# Designing an antibody Fv against a DUF1772 domain protein from Pleosporales

Target sequence: MPPLTTHAPPKLLAKQWFQAYEFAPAYVGPMILLGASSNALLAYFTSSPSSVLARGLYVVAAGAMASVVPYTMLYMEPGVNGAGKCKVQGLLREDGFLLKVKGKGKVTEWDSASEEARRWAETVDMKVIVQTWARTNAWRYVISGVAMVVSAAATVLV

Starting Fv: VH: EVQLVESGPGLVKPSETLSLTCTVSRFSGSVKIVTWIRQPPGKGLEWIGGINREGDAQYSSWAKSRVTISVDTSKNQFSLKLSSVTAADTAVYYCARVRASKRSGRYLIDLWGQGTLVTVSS VL: DIQMTQSPSSLSASVGDRVTITCQSIKSIDPDGLGWYQQKPGKAPKLLIYEASTLYSGVPSRFSGSGSGTDFTLTISSLQPEDFATYYCAGEDAYYLPFTFGQGTKVEIK

Computed backbone of the complex, before any changes:
């Protein structure tokens, strides 16, 4: 998305980012669950003393996949995701934008921004927030790729 | 001029569902967010929830469990359904327009319907 | 939800009196999200003041609002016969729609 984010009008960019943000759980969640559980099961079934390294590598891969959850919830949500939601709200309020509420929760339960993230959102354009999001989001894929490589290495050693 | 008119049955039996419609007349495209507020007889105003034209709704803490707000843009109608009513739900129900201030972007309720009394009684 | 408490709950005043109504929230709120509404018996409320101090279109200049933090005030500088009504403050969250109304202040003829 870098070329599109470089040239899009701020309101259009805000709408596009928010759609991407809302859709992300539909693929990130299953990816984490599948990757972490598969490697944990492989570690469990790799119990031979001659396979200690392979078991260790499966445990590392499972842990790496699982670590995407705290990275998302503790780092991205109060930071760039919180800032993005604040900025989208500010840019689109005149157009009738309302932040969707998941399940039975209140609207305020989805306000994840730290005070620092709120101030940052007020001082920068939507473009900067989207670029920062793209970088921080890319780390989730880097972690997943490393886990895949580690898991493949473990499989070869078995 | 933009006008909001509430309509629906004035009497609802306990445990049934209260159903109201807010119809937006003239220049209805300029109404982007509608909110529902109620006022029990002799009491103050109580915010229920609001909805935009895309169907994204927000509710007060008590309303989420029993209230559904919806929109039909083809008919310029906003609807409120309140399930499992009791006598405590007897009130005048208002629909109103929410607008964002140009200066601050903060919400204000600048246009109210006349209100409709709904009584919950056997 | 924001919690708002108005005082007094009711007051009696004569035409020409200066009337002050207060609205207090438990936590600090942005004045830009604070409004005042007037309701006469049998009628829908009307917006008087938004952003704590800005008069809505068509509202007489005898109405004024002020305040910040947790304390907000509506003042009627010289009460007129048409000002006998119930007044509500309402707060909203900066990023979300929810409104919380105060319990109301009834202004009656002395």
């Amino acid at each position: 998305m870098p070329p599109l984010t470089t040239h899009a009008p701020p309101k259009l960019l805000a709408k596009q980012w928010f759609q991407a943000y809302e859709f992300a759980p539909a693929y990130v969640g299953p990816m984490i669950l599948l990757g972490a559980s598969s490697n944990a099961l492989l570690a469990y079934f790799t119990s031979s003393p001659s396979s200690v390294l392979a078991r260790g590598l499966y445990v590392v891969a499972a842990g790496a996949m699982a670590s995407v959850v705290p990275y998302t919830m503790l780092y991205m949500e109060p930071g760039v995701n919180g800032a993005g939601k604040c900025k989208v709200q500010g840019l689109l309020r005149e157009d009738g934008f309302l932040l969707k509420v998941k399940g039975k929760g209140k609207v305020t339960e989805w306000d994840s921004a730290s005070e620092e993230a709120r101030r940052w959102a007020e001082t920068v354009d939507m473009k900067v927030i989207v670029q920062t999001w793209a970088r921080t989001n890319a780390w989730r894929y880097v972690i997943s790729g490393v886990a895949m490589v580690v898991s493949a290495a473990a499989t070869v050693l078995v | 001029e933009v006008q909001l008119v509430e309509s629906g049955p004035g009497l609802v039996k306990p445990s049934e569902t209260l159903s109201l419609t807010c119809t937006v007349s003239r220049f209805s495209g300029s109404v982007k967010i509608v909110t529902w507020i109620r006022q029990p007889p002799g009491k103050g105003l109580e915010w229920i929830g609001g909805i935009n034209r895309e169907g994204d709704a927000q509710y007060s803490s008590w309303a989420k469990s029993r209230v559904t707000i919806s929109v039909d843009t083809s008919k310029n109608q906003f609807s409120l359904k309140l399930s499992s009513v009791t006598a405590a739900d007897t009130a005048v129900y208002y629909c109103a327009r929410v607008r964002a201030s140009k200066r601050s972007g903060r919400y204000l309720i600048d246009l109210w319907g006349q209100g409709t009394l709904v009584t919950v009684s056997s | 939800d924001i919690q708002m408490t108005q005082s007094p709950s009711s007051l009696s005043a004569s035409v020409g009196d200066r009337v002050t109504i207060t609205c207090q929230s438990i936590k600090s709120i942005d004045p830009d999200g604070l409004g005042w509404y007037q309701q006469k018996p049998g009628k829908a409320p009307k917006l008087l003041i938004y952003e704590a101090s800005t008069l809505y279109s068509g509202v007489p200049s005898r109405f004024s609002g002020s305040g910040s933090g947790t304390d907000f005030t509506l003042t009627i500088s010289s009460l007129q016969p048409e000002d006998f009504a119930t007044y509500y403050c309402a707060g909203e969250d900066a990023y979300y729609l929810p409104f919380t109304f105060g319990q109301g202040t009834k202004v009656e003829i002395k």

The site comprised a target helix carrying C86, Q89 and R93, the following loop through L98 to D111, and a helical stretch bearing E115, R118 and E122. Binder residues are marked HC (heavy chain) or LC (light chain), and unmarked residues belong to the target. Numbering is sequential along each chain.

At the start, the heavy-chain CDRs gathered mainly around R93 to K100, while CDR-L3 touched both helices and the loop. All structures and binding effects described here were computed, not measured in a laboratory.

## 1. HC I33G/Y107A

This pair was predicted to be very harmful. HC I33 had rested against G96 and L98, while HC Y107 had lain against R93 and hydrogen-bonded to the F97 backbone. The variant could not be placed reliably, but stripping both side chains probably removed useful packing.

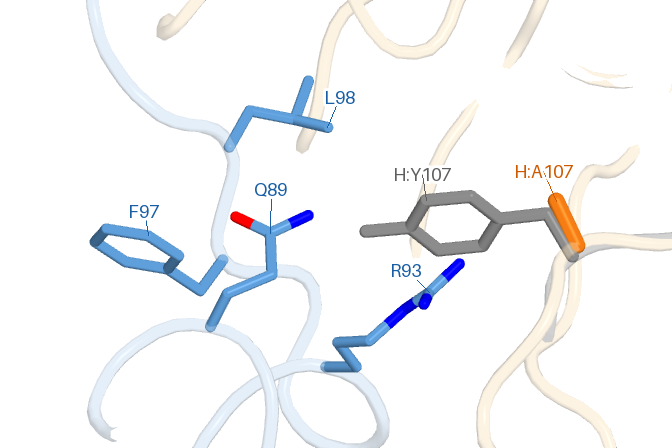
HC Y107A overlaid on the earlier pose near target Q89, R93, F97 and L98, with the old side chain gray, the new one orange and target residues blue. These views use one predicted model apiece and draw its polar contacts as dashes; the discussion ignores those that don't recur across predictions.

## 2. LC Y95E/Y96N

Exchanging both tyrosines for smaller polar residues was predicted to be harmful. LC Y95 had touched C86, Q89 and R118; LC Y96 had met L99, V107, T108 and D111, bonding to the D111 backbone. The new contacts were uncertain, though lost aromatic surface was a plausible cause.

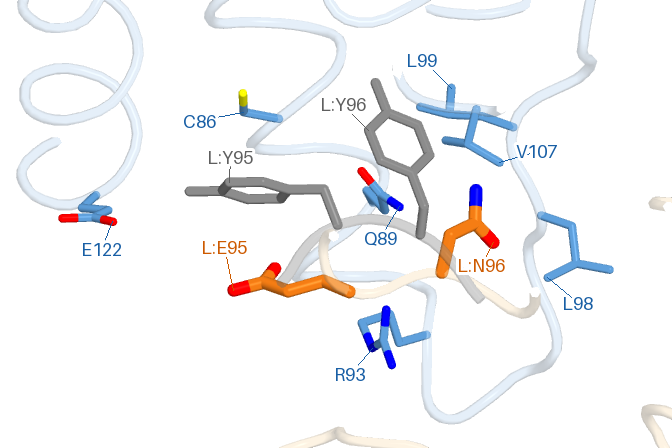
LC Y95E/Y96N near target C86, Q89, L99 and V107.

## 3. HC N52H/HC R106K/LC Y96L

These substitutions were predicted to be strongly harmful. HC N52 had bonded to the G96 backbone and touched L98, HC R106 had sat near the similarly charged R93, and LC Y96 had lain along the loop. Lysine kept the charge, making the bulkier histidine or the missing tyrosine likelier causes, although no dependable structure emerged.

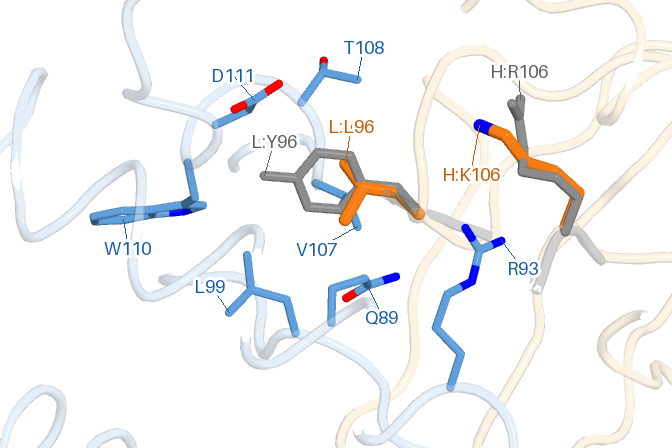
LC Y96L/HC R106K overlaid on the earlier pose near target R93, L99, V107 and D111.

## 4. HC G105S/LC D93E

This pair was predicted to be harmless but brought no gain, and was not kept. HC S105 preserved the hydrogen bond to R93, which used the binder's backbone and evidently did not require glycine. LC D93 had only grazed R93 and T108, and LC E93 merely brushed T108.

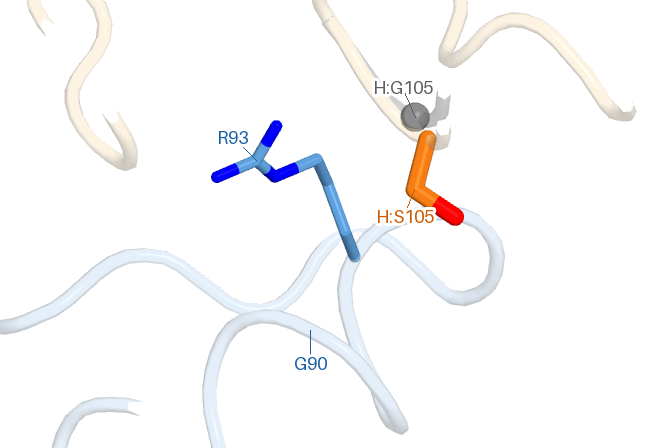
HC G105S beside target G90 and R93.

## 5. HC I51W/HC G105Y/LC L97V

The combination was predicted to be harmful. LC L97 had packed against L98, which HC I51 scarcely reached, and HC G105 had bonded to R93. Added aromatic bulk or a shorter reach toward L98 might have been responsible, but the variant's placement was too uncertain to tell.

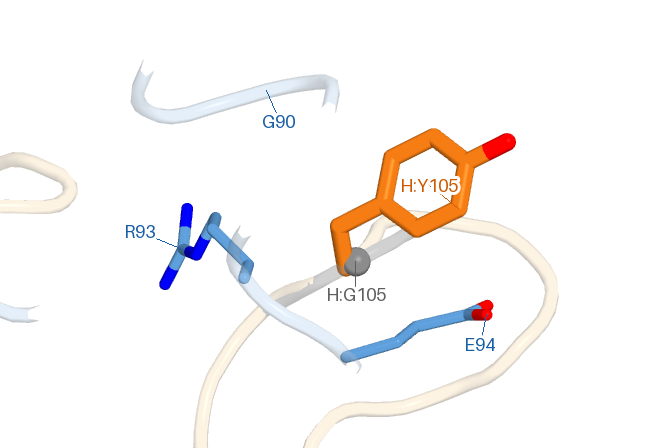
HC G105Y overlaid on the earlier pose near target G90, R93 and E94.

## 6. HC K32P/Q58E

Together these were predicted to be very harmful. HC K32 had bonded to the E94 backbone and touched D95, while HC Q58 had lain against L98 and V107. No trustworthy arrangement was found. Proline may have distorted CDR-H1, and glutamate may have suited those nonpolar neighbours poorly.

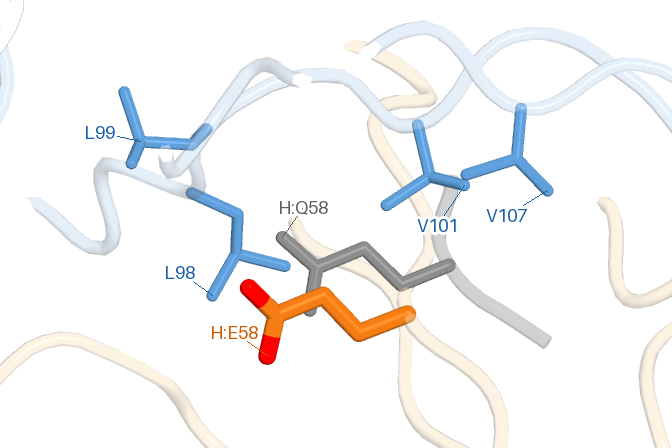
HC Q58E near target L98, L99, V101 and V107.

## 7. HC K32Y/I51L

This pair was predicted to be severely harmful. HC I51 had hardly engaged the target, so losing the positive HC K32 beside acidic E94 and D95 offered one explanation. With the new contacts unresolved, a disturbance within CDR-H2 remained possible too.

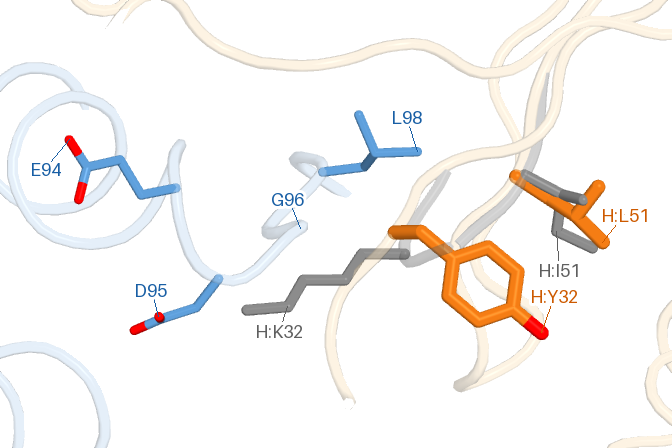
HC K32Y/I51L overlaid on the earlier pose near target E94, D95, G96 and L98.

## 8. HC Q58L/LC A94D

These substitutions were predicted to be harmful. In principle, leucine could have kept the contacts of HC Q58 with L98 and V107, and aspartate the backbone bond from LC A94 to R93. The old contacts therefore did not explain the result, and new ones could not be assigned.

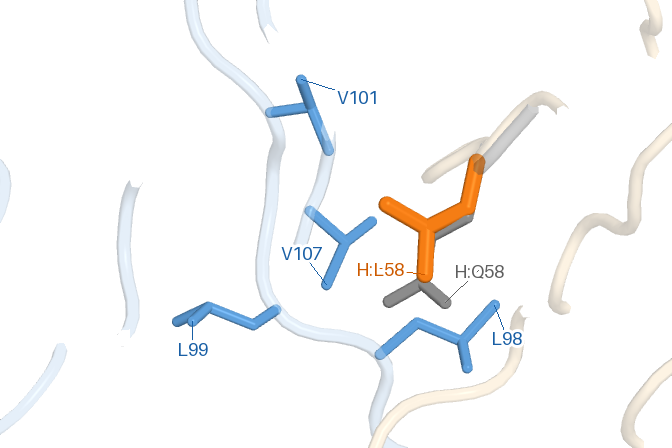
HC Q58L overlaid on the earlier pose near target L98, L99, V101 and V107.

## 9. HC G105R/Y107R

The arginines were predicted to be harmless, leaving the design about level. HC R105 retained the backbone bond to R93 and added packing there. HC R107, like the tyrosine, lay against R93 and bonded to the F97 backbone. New hydrogen bonds, from LC D93 to R93 and LC Y96 to D111, perhaps offset repulsion between HC R107 and R93. Neither substitution was kept.

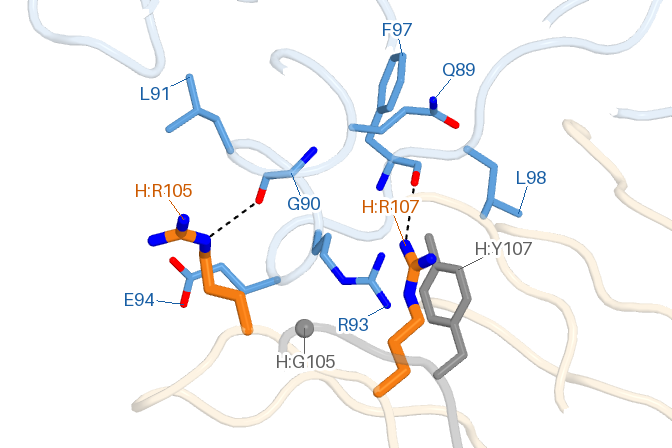
HC G105R/Y107R around target R93, F97 and L98.

## 10. HC N52F/Y107N

This pair was predicted to be highly harmful. Phenylalanine could not reproduce the side-chain hydrogen bonding of HC N52 to G96 and may have crowded the loop. HC N107 was possibly too short to span R93 and F97. No reliable complex supported either idea, and the starting Fv remained the best design so far.

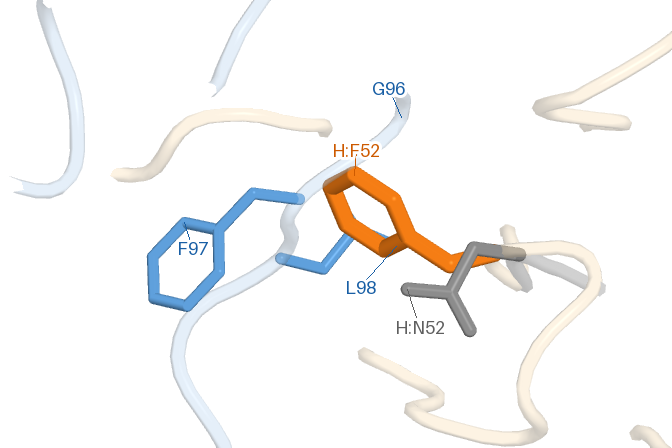
HC N52F overlaid on the earlier pose near target G96, F97 and L98.

## 11. LC A94Q/Y96F

These substitutions were predicted to be very helpful, and both were carried forward. LC Q94 kept the backbone bond to R93, while its longer side chain reached E122 and hydrogen-bonded to it. LC F96 left V107 and T108 and lost the bond to D111, settling against C86, Q89, L99, W110 and D111. Removing the hydroxyl may have let the ring find a better seat.

Elsewhere, HC Q58 bonded to Q89, HC D56 met L98 and LC K27 formed a salt bridge with E115, while LC Y95 left Q89. Neither substitution could be credited alone.

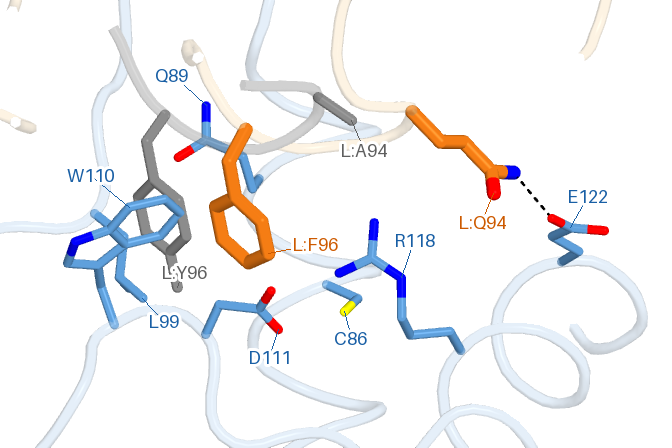
LC A94Q/Y96F among target C86, Q89, W110, D111 and E122.

## 12. HC I33V/LC D93Y/LC Y95N

Against the new best design so far, this set was predicted to be very harmful. It removed the charge behind the salt bridge from LC D93 to R118. It also removed the LC Y95 side chain, which had touched C86 and R118 and bonded to the R118 and E122 backbones, and shortened HC I33 beside G96 and L98. Any of these could have mattered; the variant's binding geometry was unresolved.

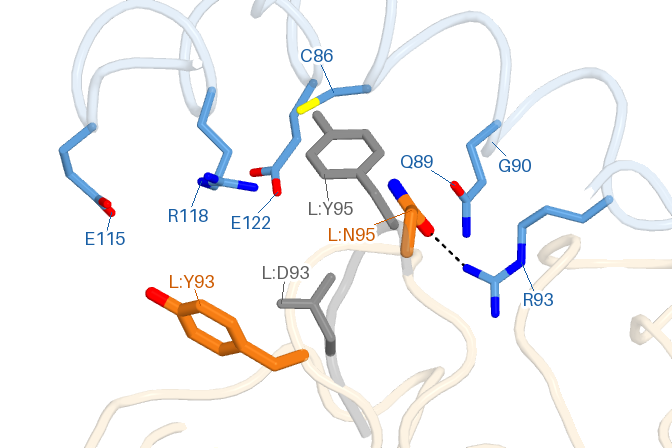
LC D93Y/Y95N near target C86, R93, R118 and E122.

## 13. HC N52S/LC Y95W/LC P98Y

This set was predicted to be helpful and was retained. LC W95 spread across C86, K87, G90, R118, A121 and E122, suggesting that a broader ring suited the surface between the helices, even without the tyrosine's hydrogen bonds. The backbones of LC W95 and LC D93 bonded to R93, LC D93 escaped the like charge of D111, and LC F96 reached K85.

HC S52 stayed against L98 but lost the G96 bond. LC Y98 made no consistent contact, whereas proline had touched W110. Tryptophan was thus a plausible, though unisolated, source of the gain.

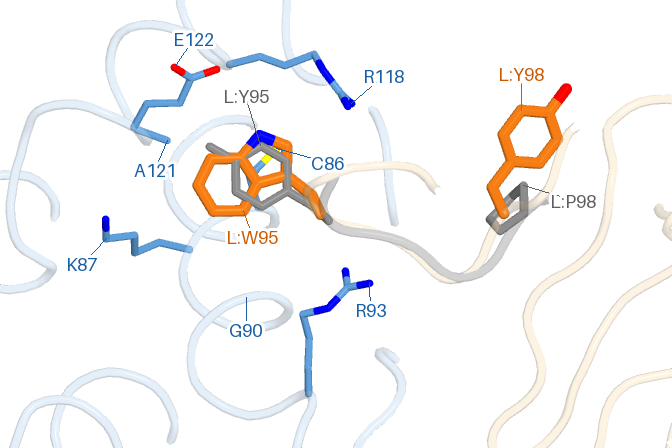
LC Y95W/P98Y with target C86, K87, G90, R118, A121 and E122.

## 14. LC E92K/F96W

This pair was predicted to be harmful and was dropped. Reversing the charge of LC E92 broke its salt bridge with R93 and left the lysine without a stable partner. LC W96 kept the phenylalanine's contacts, adding L99 and a hydrogen bond to D111. HC A100 gained contact with R93 and HC Y107 with F97, but LC W95 left R118 and LC D93 lost its bond to R93. Either repulsion from R93 or rearrangement around the larger ring might have outweighed the gains.

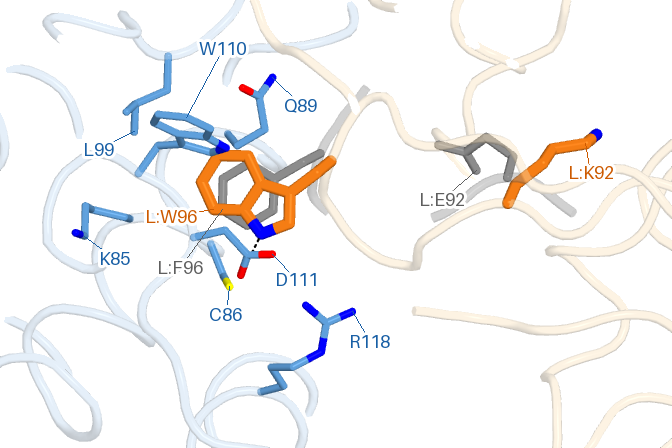
LC E92K/F96W with target K85, C86, Q89, W110 and D111.

## 15. HC Y59E/LC E92M

These substitutions were predicted to be helpful, and both were kept. HC Y59 had only skimmed W110, whereas HC E59 formed a salt bridge with K100, despite lying near E109. HC D56 left L98 and paired with K102, so acidic residues appeared to suit this lysine-rich loop. HC Y107 regained its F97 bond.

LC M92 gave up the salt bridge and scarcely reached R93, suggesting that this bridge was dispensable here. The design also tolerated losing the bond from LC D93 to R93 and bringing LC D30 near E122.

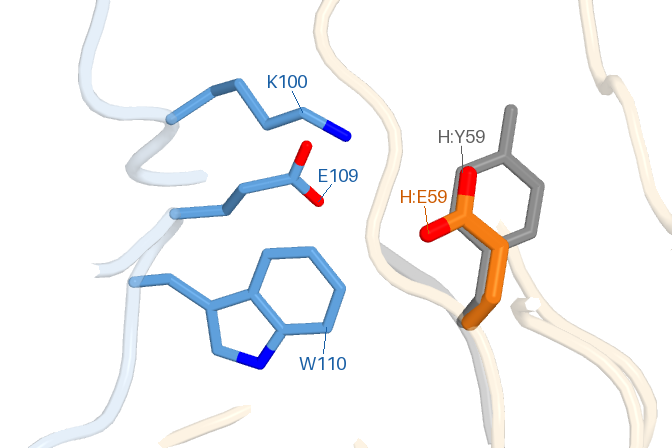
HC Y59E near target K100, E109 and W110.

## The resulting design and what the target wants

Round 15 gave the best design overall, predicted to be far better than the start, with a confidently modelled interface. It carried HC N52S/Y59E and LC E92M/A94Q/Y95W/Y96F/P98Y. In this complex, LC Y98 touched and hydrogen-bonded to W110.

Final Fv: VH: EVQLVESGPGLVKPSETLSLTCTVSRFSGSVKIVTWIRQPPGKGLEWIGGISREGDAQESSWAKSRVTISVDTSKNQFSLKLSSVTAADTAVYYCARVRASKRSGRYLIDLWGQGTLVTVSS VL: DIQMTQSPSSLSASVGDRVTITCQSIKSIDPDGLGWYQQKPGKAPKLLIYEASTLYSGVPSRFSGSGSGTDFTLTISSLQPEDFATYYCAGMDQWFLYFTFGQGTKVEIK

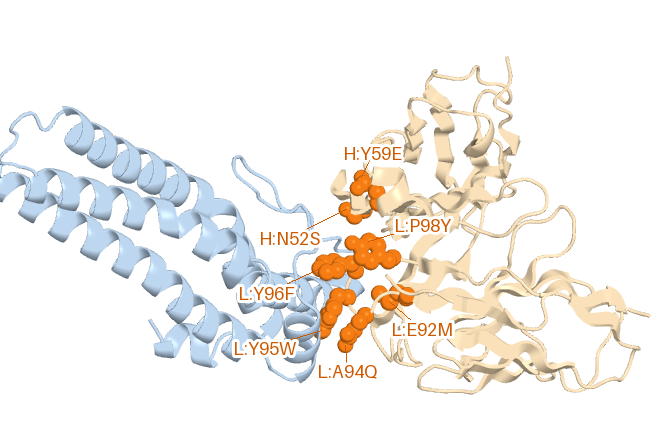
The final complex, with the target pale blue, the binder pale orange and side chains that differ from the start shown as orange spheres.

Because substitutions always came in groups, single-position preferences remained inferences. In CDR-L3, the predictions favored a broad aromatic at LC 95 against both helices, phenylalanine at LC 96 beside C86 and W110, and glutamine at LC 94 reaching E122. R93 was held by backbone bonds from HC 105, LC 94 and LC 95, and by a long hydrogen-bonding side chain at HC 107.

Around L98, the predictions favored nonpolar HC I33 and LC L97, a small polar residue at HC 52 and glutamine at HC 58. They also favored complementary charges: acidic HC 56, HC 59 and LC 93 facing K102, K100 and R118, and LC K27 facing E115.

They argued against combinations that shrank HC 33 or HC 107, replaced HC K32, put a ring at HC 52, made LC 92 positive, or removed the aromatic rings at LC 95 and LC 96.